# Side-chain swaps in an antibody against a helix-turn-helix regulator

The surface this antibody Fv covers is a patch of helices and loops, with oily side chains beside polar and charged ones. It belongs to a helix-turn-helix transcriptional regulator from Enterobacterales. All structures and outcomes here come from computation rather than experiment.

Target: MNTTFPLNDDFKPIPINGYLSKNDLCNFFRISRSTLNRWIRNGDIPGPEFIGRIEVGWKPEFLKVSRT

Starting binder: VH: QVQLVQSGAEVKKPGASVKVSCKASGYTFTFAFLHWVRQAPGQGLEWMGETIYKIGHTTYNEKFKGKATMTRDTSTSTAYMELSSLRSEDTAVYYCTIHFPLQPPSGYWGQGTLVTVSS VL: DIVMTQTPLSLSVTPGQPASISCRSSQSLVRSDGNTLLEWYLQKPGQSPKLLIYKVSNRASGVPDRFSGSGSGTGFTLKISRVEAEDVGVYYCFQSSFRPLTFGGGTKLEIK

A model of the two together, with the target as the first chain:
Amino acid sequence: MNTTFPLNDDFKPIPINGYLSKNDLCNFFRISRSTLNRWIRNGDIPGPEFIGRIEVGWKPEFLKVSRT
Amino acid sequence: QVQLVQSGAEVKKPGASVKVSCKASGYTFTFAFLHWVRQAPGQGLEWMGETIYKIGHTTYNEKFKGKATMTRDTSTSTAYMELSSLRSEDTAVYYCTIHFPLQPPSGYWGQGTLVTVSS
Amino acid sequence: DIVMTQTPLSLSVTPGQPASISCRSSQSLVRSDGNTLLEWYLQKPGQSPKLLIYKVSNRASGVPDRFSGSGSGTGFTLKISRVEAEDVGVYYCFQSSFRPLTFGGGTKLEIK
């Protein structure tokens, strides 16, 4: 097996302060980018957070469960 | 403690419908995946579909489209699977299970619901 | 659909001896995020399945360290270093990397 193809982590955005990207959410939910964008438009999930004008994504806590 | 409690066994005639419930307790709503899995007598496990509990998004195994309808009621923390037009080959134990992709799953399975279809 | 092929279909093992169960997928289970969502379950007679291993090699809470998982891409193995009577049942591999999610056919483990 040769390694001439880029590794997957070569294509991942570098997380800002541990925030999740749209790609991370697509992988988590097993959905397309267009489906994710539709969920955001419909209010099914919140849109990404910003620091100033820079989109930083979602905090990891967004996807975690809290036990009662 | 997360617990999944399913409705009791059902005996149905061919052509009827059945609705199996799965009540979850011990967690707050998040983007958990609730799966339905069937097991025919003496056979293996078969994934039927999943619902993202918080938003109601359901993805079916193509094999069960038109047979199964999966829904949930967030006010009662209960998921449902309805099987329509029952045939004898639908006789099986049906399980619900919760999966948290970013957290290790830890045995959150319902006890199973036996559905028997016989004339 | 990703086919998960388990071998052997059944094992008969003397207590204290090792056991090895193989699971092969028809396609790579590696996701674009680098994760491989391959799990192993044990279903004891009359019970619901119980998770043993997640993400190829991580033991679930409360699972004894005699259970270990390994593999990559398309080939995966569950090993039990020393089989005990409580380990009897049917073992399933399961992939949740890509839809539809699929189980292996099962491997029955018995004590001889």

Numbering runs sequentially along each chain, and binder residues are called heavy or light. Each design is built on and compared with the incumbent, the best so far.

## Heavy glycine 26 to glutamine, threonine 28 to glutamine, phenylalanine 31 to valine

Q: In CDR-H1, Gly26 and Thr28 make backbone hydrogen bonds with target Thr68 and Ser66, while Phe31 rests on target Phe28, Phe29, Ile45, Phe62 and Leu63. What do these swaps do?

A: Predicted affinity falls, and no reliable pose emerges. Valine may underfill the oily patch, though either glutamine could also be responsible.

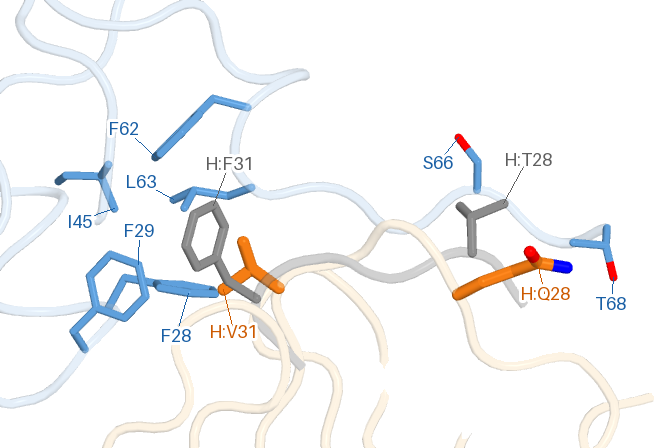
Heavy phenylalanine 31 to valine and threonine 28 to glutamine, overlaid on the earlier pose near target Phe29, Phe62 and Ser66, with old side chains gray, new ones orange and the target blue. These views use one predicted model apiece and draw its polar contacts as dashes; the text follows the consensus of the predictions, so the two can differ.

## Heavy tyrosine 27 to serine, leucine 102 to aspartate; light arginine 99 to tryptophan

Q: Heavy Tyr27 touches target Val65, and heavy Leu102 touches target Phe28 and Leu63. Light Arg99 lies against target Arg30 and bonds to the backbone there and at Phe29. How does this design fare?

A: It is expected to hurt. Its placement is uncertain, but exchanging hydrophobic contacts for small polar or charged groups is a plausible cost.

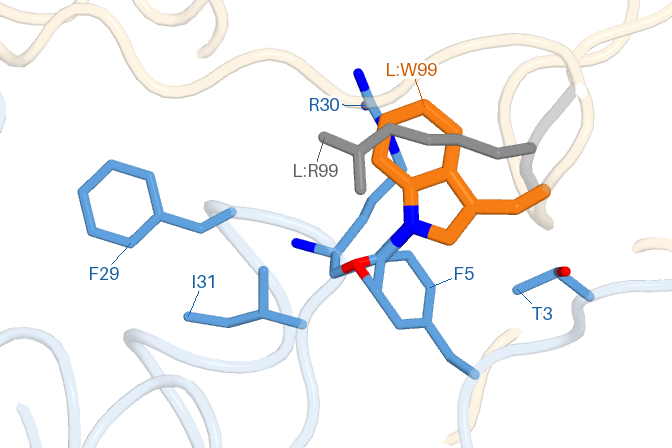
Light arginine 99 to tryptophan, with target Phe29, Arg30 and Ile31.

## Heavy tyrosine 27 to phenylalanine, threonine 28 to histidine, phenylalanine 31 to aspartate

Q: These residues meet target Val65, the Ser66 backbone and the oily patch, respectively. What follows?

A: Predicted affinity drops, with no dependable pose. Aspartate among hydrophobic residues is a likely, though not isolated, cause.

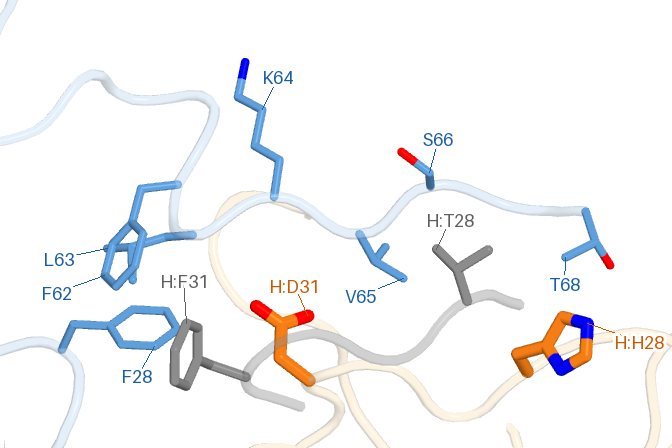
Heavy phenylalanine 31 to aspartate and threonine 28 to histidine, overlaid near target Phe28, Phe62 and Ser66.

## Light serine 96 to arginine

Q: The backbone of this CDR-L3 serine hydrogen-bonds to target Arg30. How does arginine compare?

A: The swap is expected to hurt. The pose is unresolved, but a bulky positive side chain may crowd or repel target Arg30.

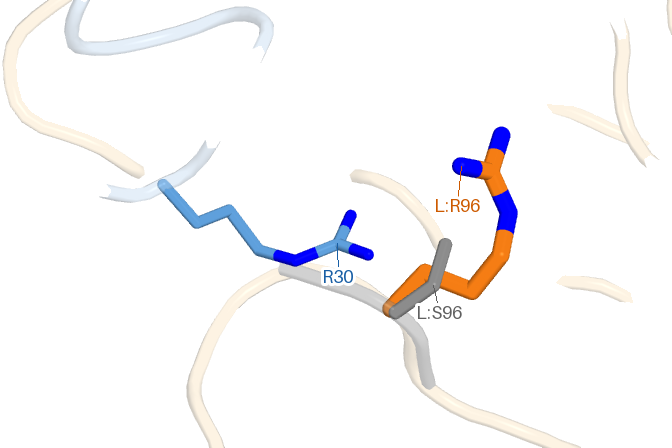
Light serine 96 to arginine, overlaid beside target Arg30.

## Heavy serine 106 to leucine

Q: This CDR-H3 serine has no stable contact with the target. Does changing it matter?

A: Predicted affinity rises, and the design becomes the incumbent. Leucine makes no stable contact either, so the contacts leave the gain unexplained.

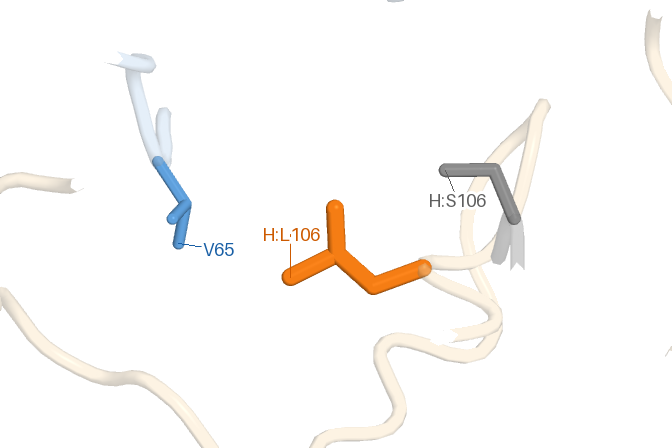
Heavy serine 106 to leucine, with the old binder overlaid and target Val65 drawn.

## Heavy phenylalanine 31 to leucine, isoleucine 55 to threonine; light arginine 31 to asparagine

Q: Heavy Phe31 sits on target Phe29, Ile45 and Phe62, and heavy Ile55 on target Trp39 and Asp44. Light Arg31 lies along target Asn27, bonding to its backbone, close to positive Arg30. What do smaller residues bring?

A: A fall in predicted affinity. No pose is trustworthy, so lost packing is only a possible reason.

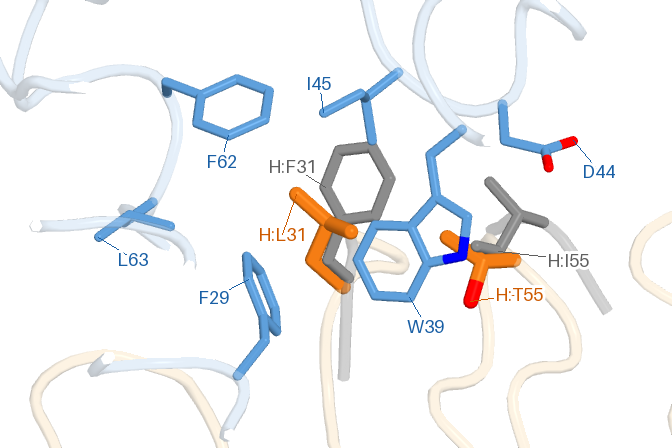
Heavy phenylalanine 31 to leucine and isoleucine 55 to threonine, with target Phe29, Trp39 and Phe62.

## Light arginine 31 to methionine, serine 96 to glycine, serine 97 to asparagine

Q: Arg31 bonds to the backbone of target Asn27, Ser96 bonds to target Arg30, and Ser97 just grazes it. What is the effect?

A: These swaps are expected to hurt, and the binder's position is unclear. Methionine cannot donate arginine's hydrogen bond, which may contribute.

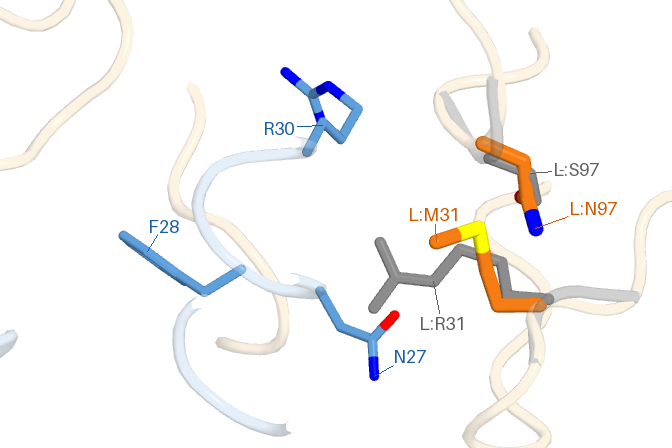
Light arginine 31 to methionine and serine 97 to asparagine, overlaid near target Asn27 and Arg30.

## Heavy tyrosine 27 to arginine, phenylalanine 31 to aspartate; light serine 32 to glutamate

Q: Heavy Tyr27 touches target Val65 and bonds through its backbone to Thr68. Heavy Phe31 covers the oily patch, and light Ser32 brushes target Asn27. What happens with charges here?

A: Predicted affinity falls sharply, without a credible pose. Burying charges where aromatic rings sat is probably costly.

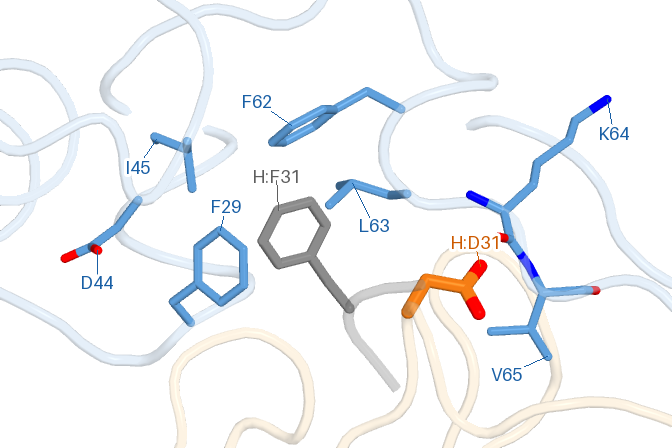
Heavy phenylalanine 31 to aspartate, overlaid among target Phe29, Ile45 and Phe62.

## Heavy phenylalanine 33 to isoleucine, isoleucine 52 to valine, glutamine 103 to tyrosine

Q: Phe33 contacts target Phe28 and Phe29, Ile52 contacts target Phe29 and Trp39, and Gln103 skims target Phe5 and Phe11. Where do these swaps lead?

A: Predicted affinity rises greatly, making this the incumbent. The pose shifts: Ile33 keeps target Phe29, and Val52 keeps both partners. Tyr103 nestles against target Phe11, Lys12, Pro13, Lys64 and Val65, hydrogen-bonding to the Val65 backbone. A ring with a hydroxyl plausibly suits this site, though the gain belongs to the swaps together.

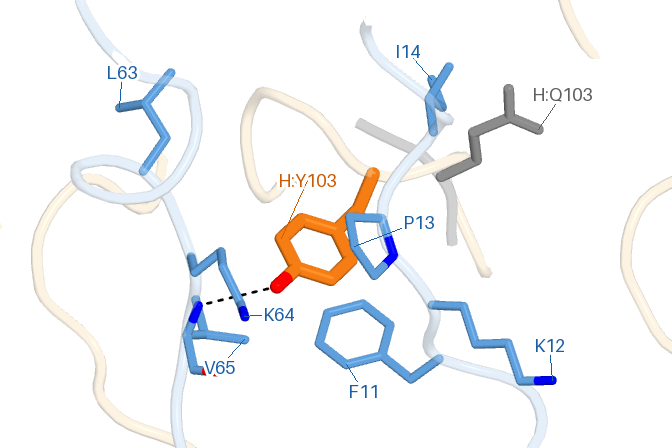
Heavy glutamine 103 to tyrosine, among target Phe11, Pro13, Lys64 and Val65.

## Heavy isoleucine 55 to phenylalanine

Q: This CDR-H2 isoleucine leans on target Trp39 and Asp44. How does a ring fare?

A: It is expected to hurt. Phe55 also reaches target Ile45, but the pose moves, breaking heavy Glu50's salt bridge to target Arg30 and light Arg31's bond to the target Asn27 backbone. Those losses apparently outweigh the new contacts.

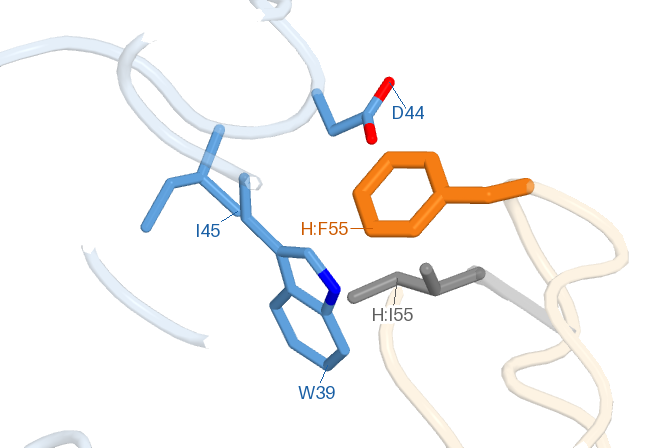
Heavy isoleucine 55 to phenylalanine, with target Trp39, Asp44 and Ile45.

## Heavy phenylalanine 29 to leucine

Q: This CDR-H1 residue makes no lasting target contact. What does leucine change?

A: The swap is expected to help and joins the incumbent. Leucine also stays off the target, so any effect is presumably indirect, perhaps through loop shape.

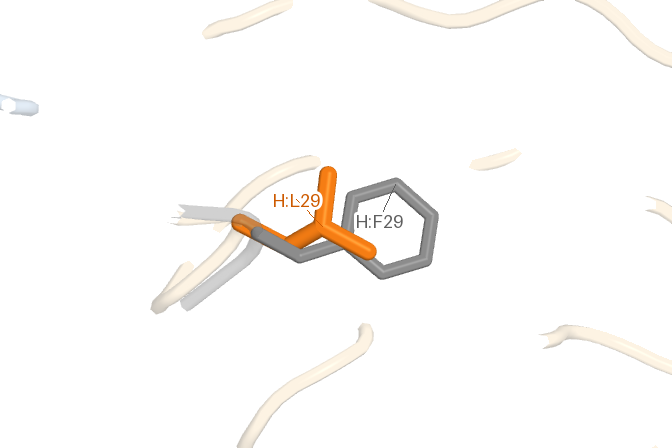
Heavy phenylalanine 29 to leucine, with no target residue near enough to draw.

## Heavy tyrosine 103 to glutamate

Q: Tyr103 lies between the target's Phe11–Pro13 loop and Lys64–Val65. How does an acid do near those lysines?

A: Predicted affinity declines. Glutamate finds no stable partner, the pose shifts, and heavy Leu102 loses target Pro13. This lone swap suggests the site values tyrosine's packing and hydrogen bond over opposite charge.

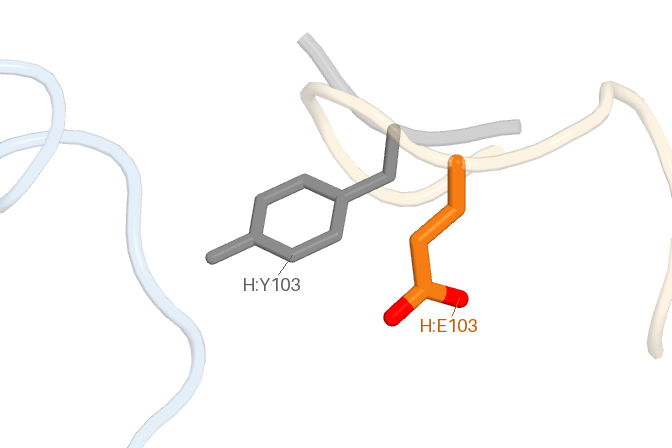
Heavy tyrosine 103 to glutamate, with the old binder overlaid and no target residue near enough to draw.

## Heavy tyrosine 103 to leucine, tyrosine 108 to glycine; light arginine 31 to serine

Q: Heavy Tyr103 fills the site just described, heavy Tyr108 touches target Thr4, and light Arg31 holds target Asn27. What results?

A: A steep fall in predicted affinity. In a shifted pose, Leu103 reaches only target Pro6 and Phe11, while Gly108 and Ser31 lose contact. Heavy Leu102 also leaves target Pro13, Ile14 and Ile16. Several supports seem to go at once.

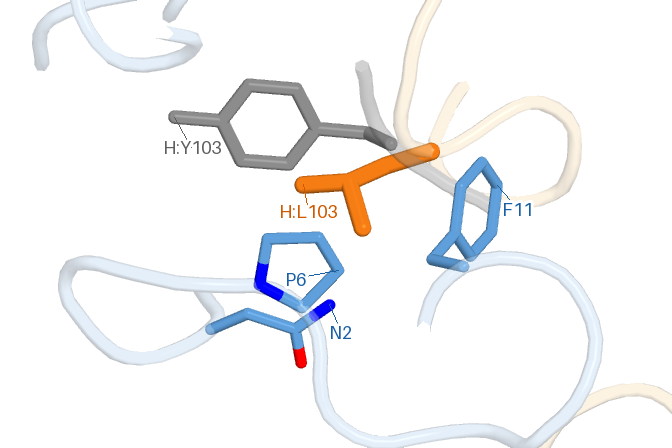
Heavy tyrosine 103 to leucine, with the old binder overlaid, near target Pro6 and Phe11.

## Heavy tyrosine 108 to valine; light aspartate 33 to asparagine, arginine 99 to asparagine

Q: Heavy Tyr108 touches target Thr4, and light Asp33 touches target Asn27. Light Arg99 bonds to the backbone of target Arg30, bringing their positive charges close. How do the replacements compare?

A: They are expected to help and are carried forward. Val108 loses its contact, Asn33 stays on target Asn27, and light Arg31 gains a bond to that residue, while light Ser96 loses its bond to target Arg30. Asn99 keeps the backbone bond without the charge, so reduced repulsion may contribute.

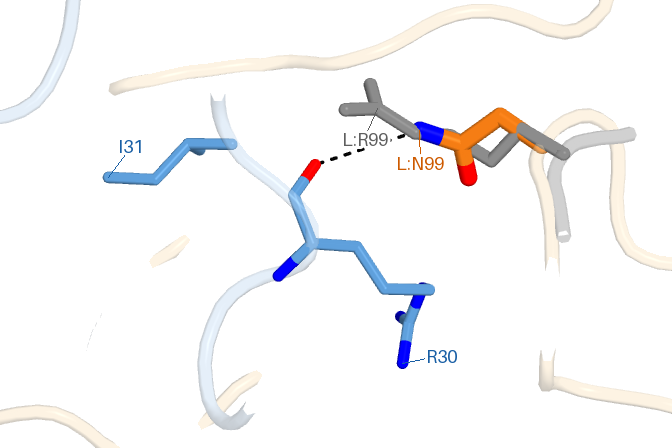
Light arginine 99 to asparagine, beside target Arg30 and Ile31.

## Heavy phenylalanine 31 to leucine, leucine 106 to methionine; light serine 96 to arginine

Q: Heavy Phe31 covers the oily patch, heavy Leu106 now rests on target Leu7 and Phe11, and light Ser96 grazes target Arg30. What is the outcome?

A: Predicted affinity falls. Leu31 keeps the same partners, but Met106 loses contact and Arg96 places positive charge near target Arg30. Either could explain the decline.

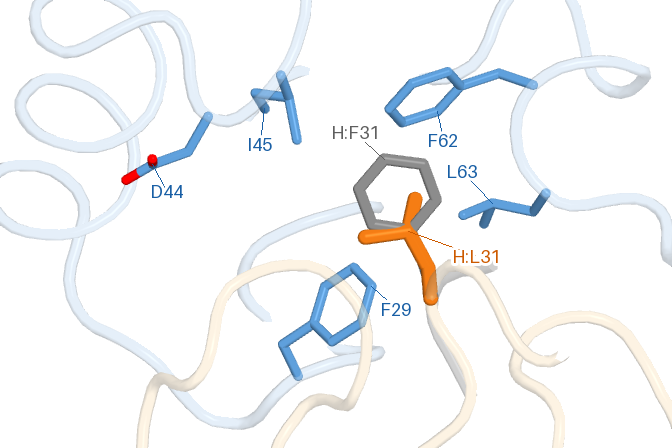
Heavy phenylalanine 31 to leucine, among target Phe29, Ile45, Phe62 and Leu63.

## The best design

The last incumbent carries heavy Leu29, Ile33, Val52, Tyr103, Leu106 and Val108, plus light Asn33 and Asn99. Its predicted affinity is far above the start's, and its interface is modelled with confidence.

Final binder: VH: QVQLVQSGAEVKKPGASVKVSCKASGYTLTFAILHWVRQAPGQGLEWMGETVYKIGHTTYNEKFKGKATMTRDTSTSTAYMELSSLRSEDTAVYYCTIHFPLYPPLGVWGQGTLVTVSS VL: DIVMTQTPLSLSVTPGQPASISCRSSQSLVRSNGNTLLEWYLQKPGQSPKLLIYKVSNRASGVPDRFSGSGSGTGFTLKISRVEAEDVGVYYCFQSSFNPLTFGGGTKLEIK

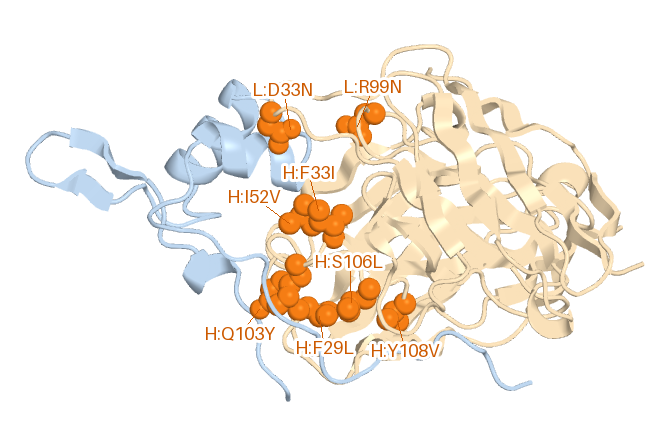
The whole final complex, target pale blue and binder pale orange, with changed side chains as orange spheres.

## What this target wants

The predictions favor hydrophobic cover over the target's oily surface. Heavy Phe31 sits on target Phe29, Ile45, Phe62 and Leu63; every design replacing it does worse, though always alongside other swaps. In CDR-H3, they favor tyrosine at 103, for packing and a bond to the target Val65 backbone, and leucines at 102 and 106. Heavy Tyr27 and the neighboring backbone hold the target's tail, while isoleucine suits heavy 55 better than phenylalanine.

Around target Arg30, the favored arrangement keeps heavy Glu50's salt bridge and neutral asparagine at light 99, with light Arg31 bonding to target Asn27. The predictions argue against charges in place of hydrophobic contacts, arginine at light 96, and extra bulk that displaces existing polar bonds.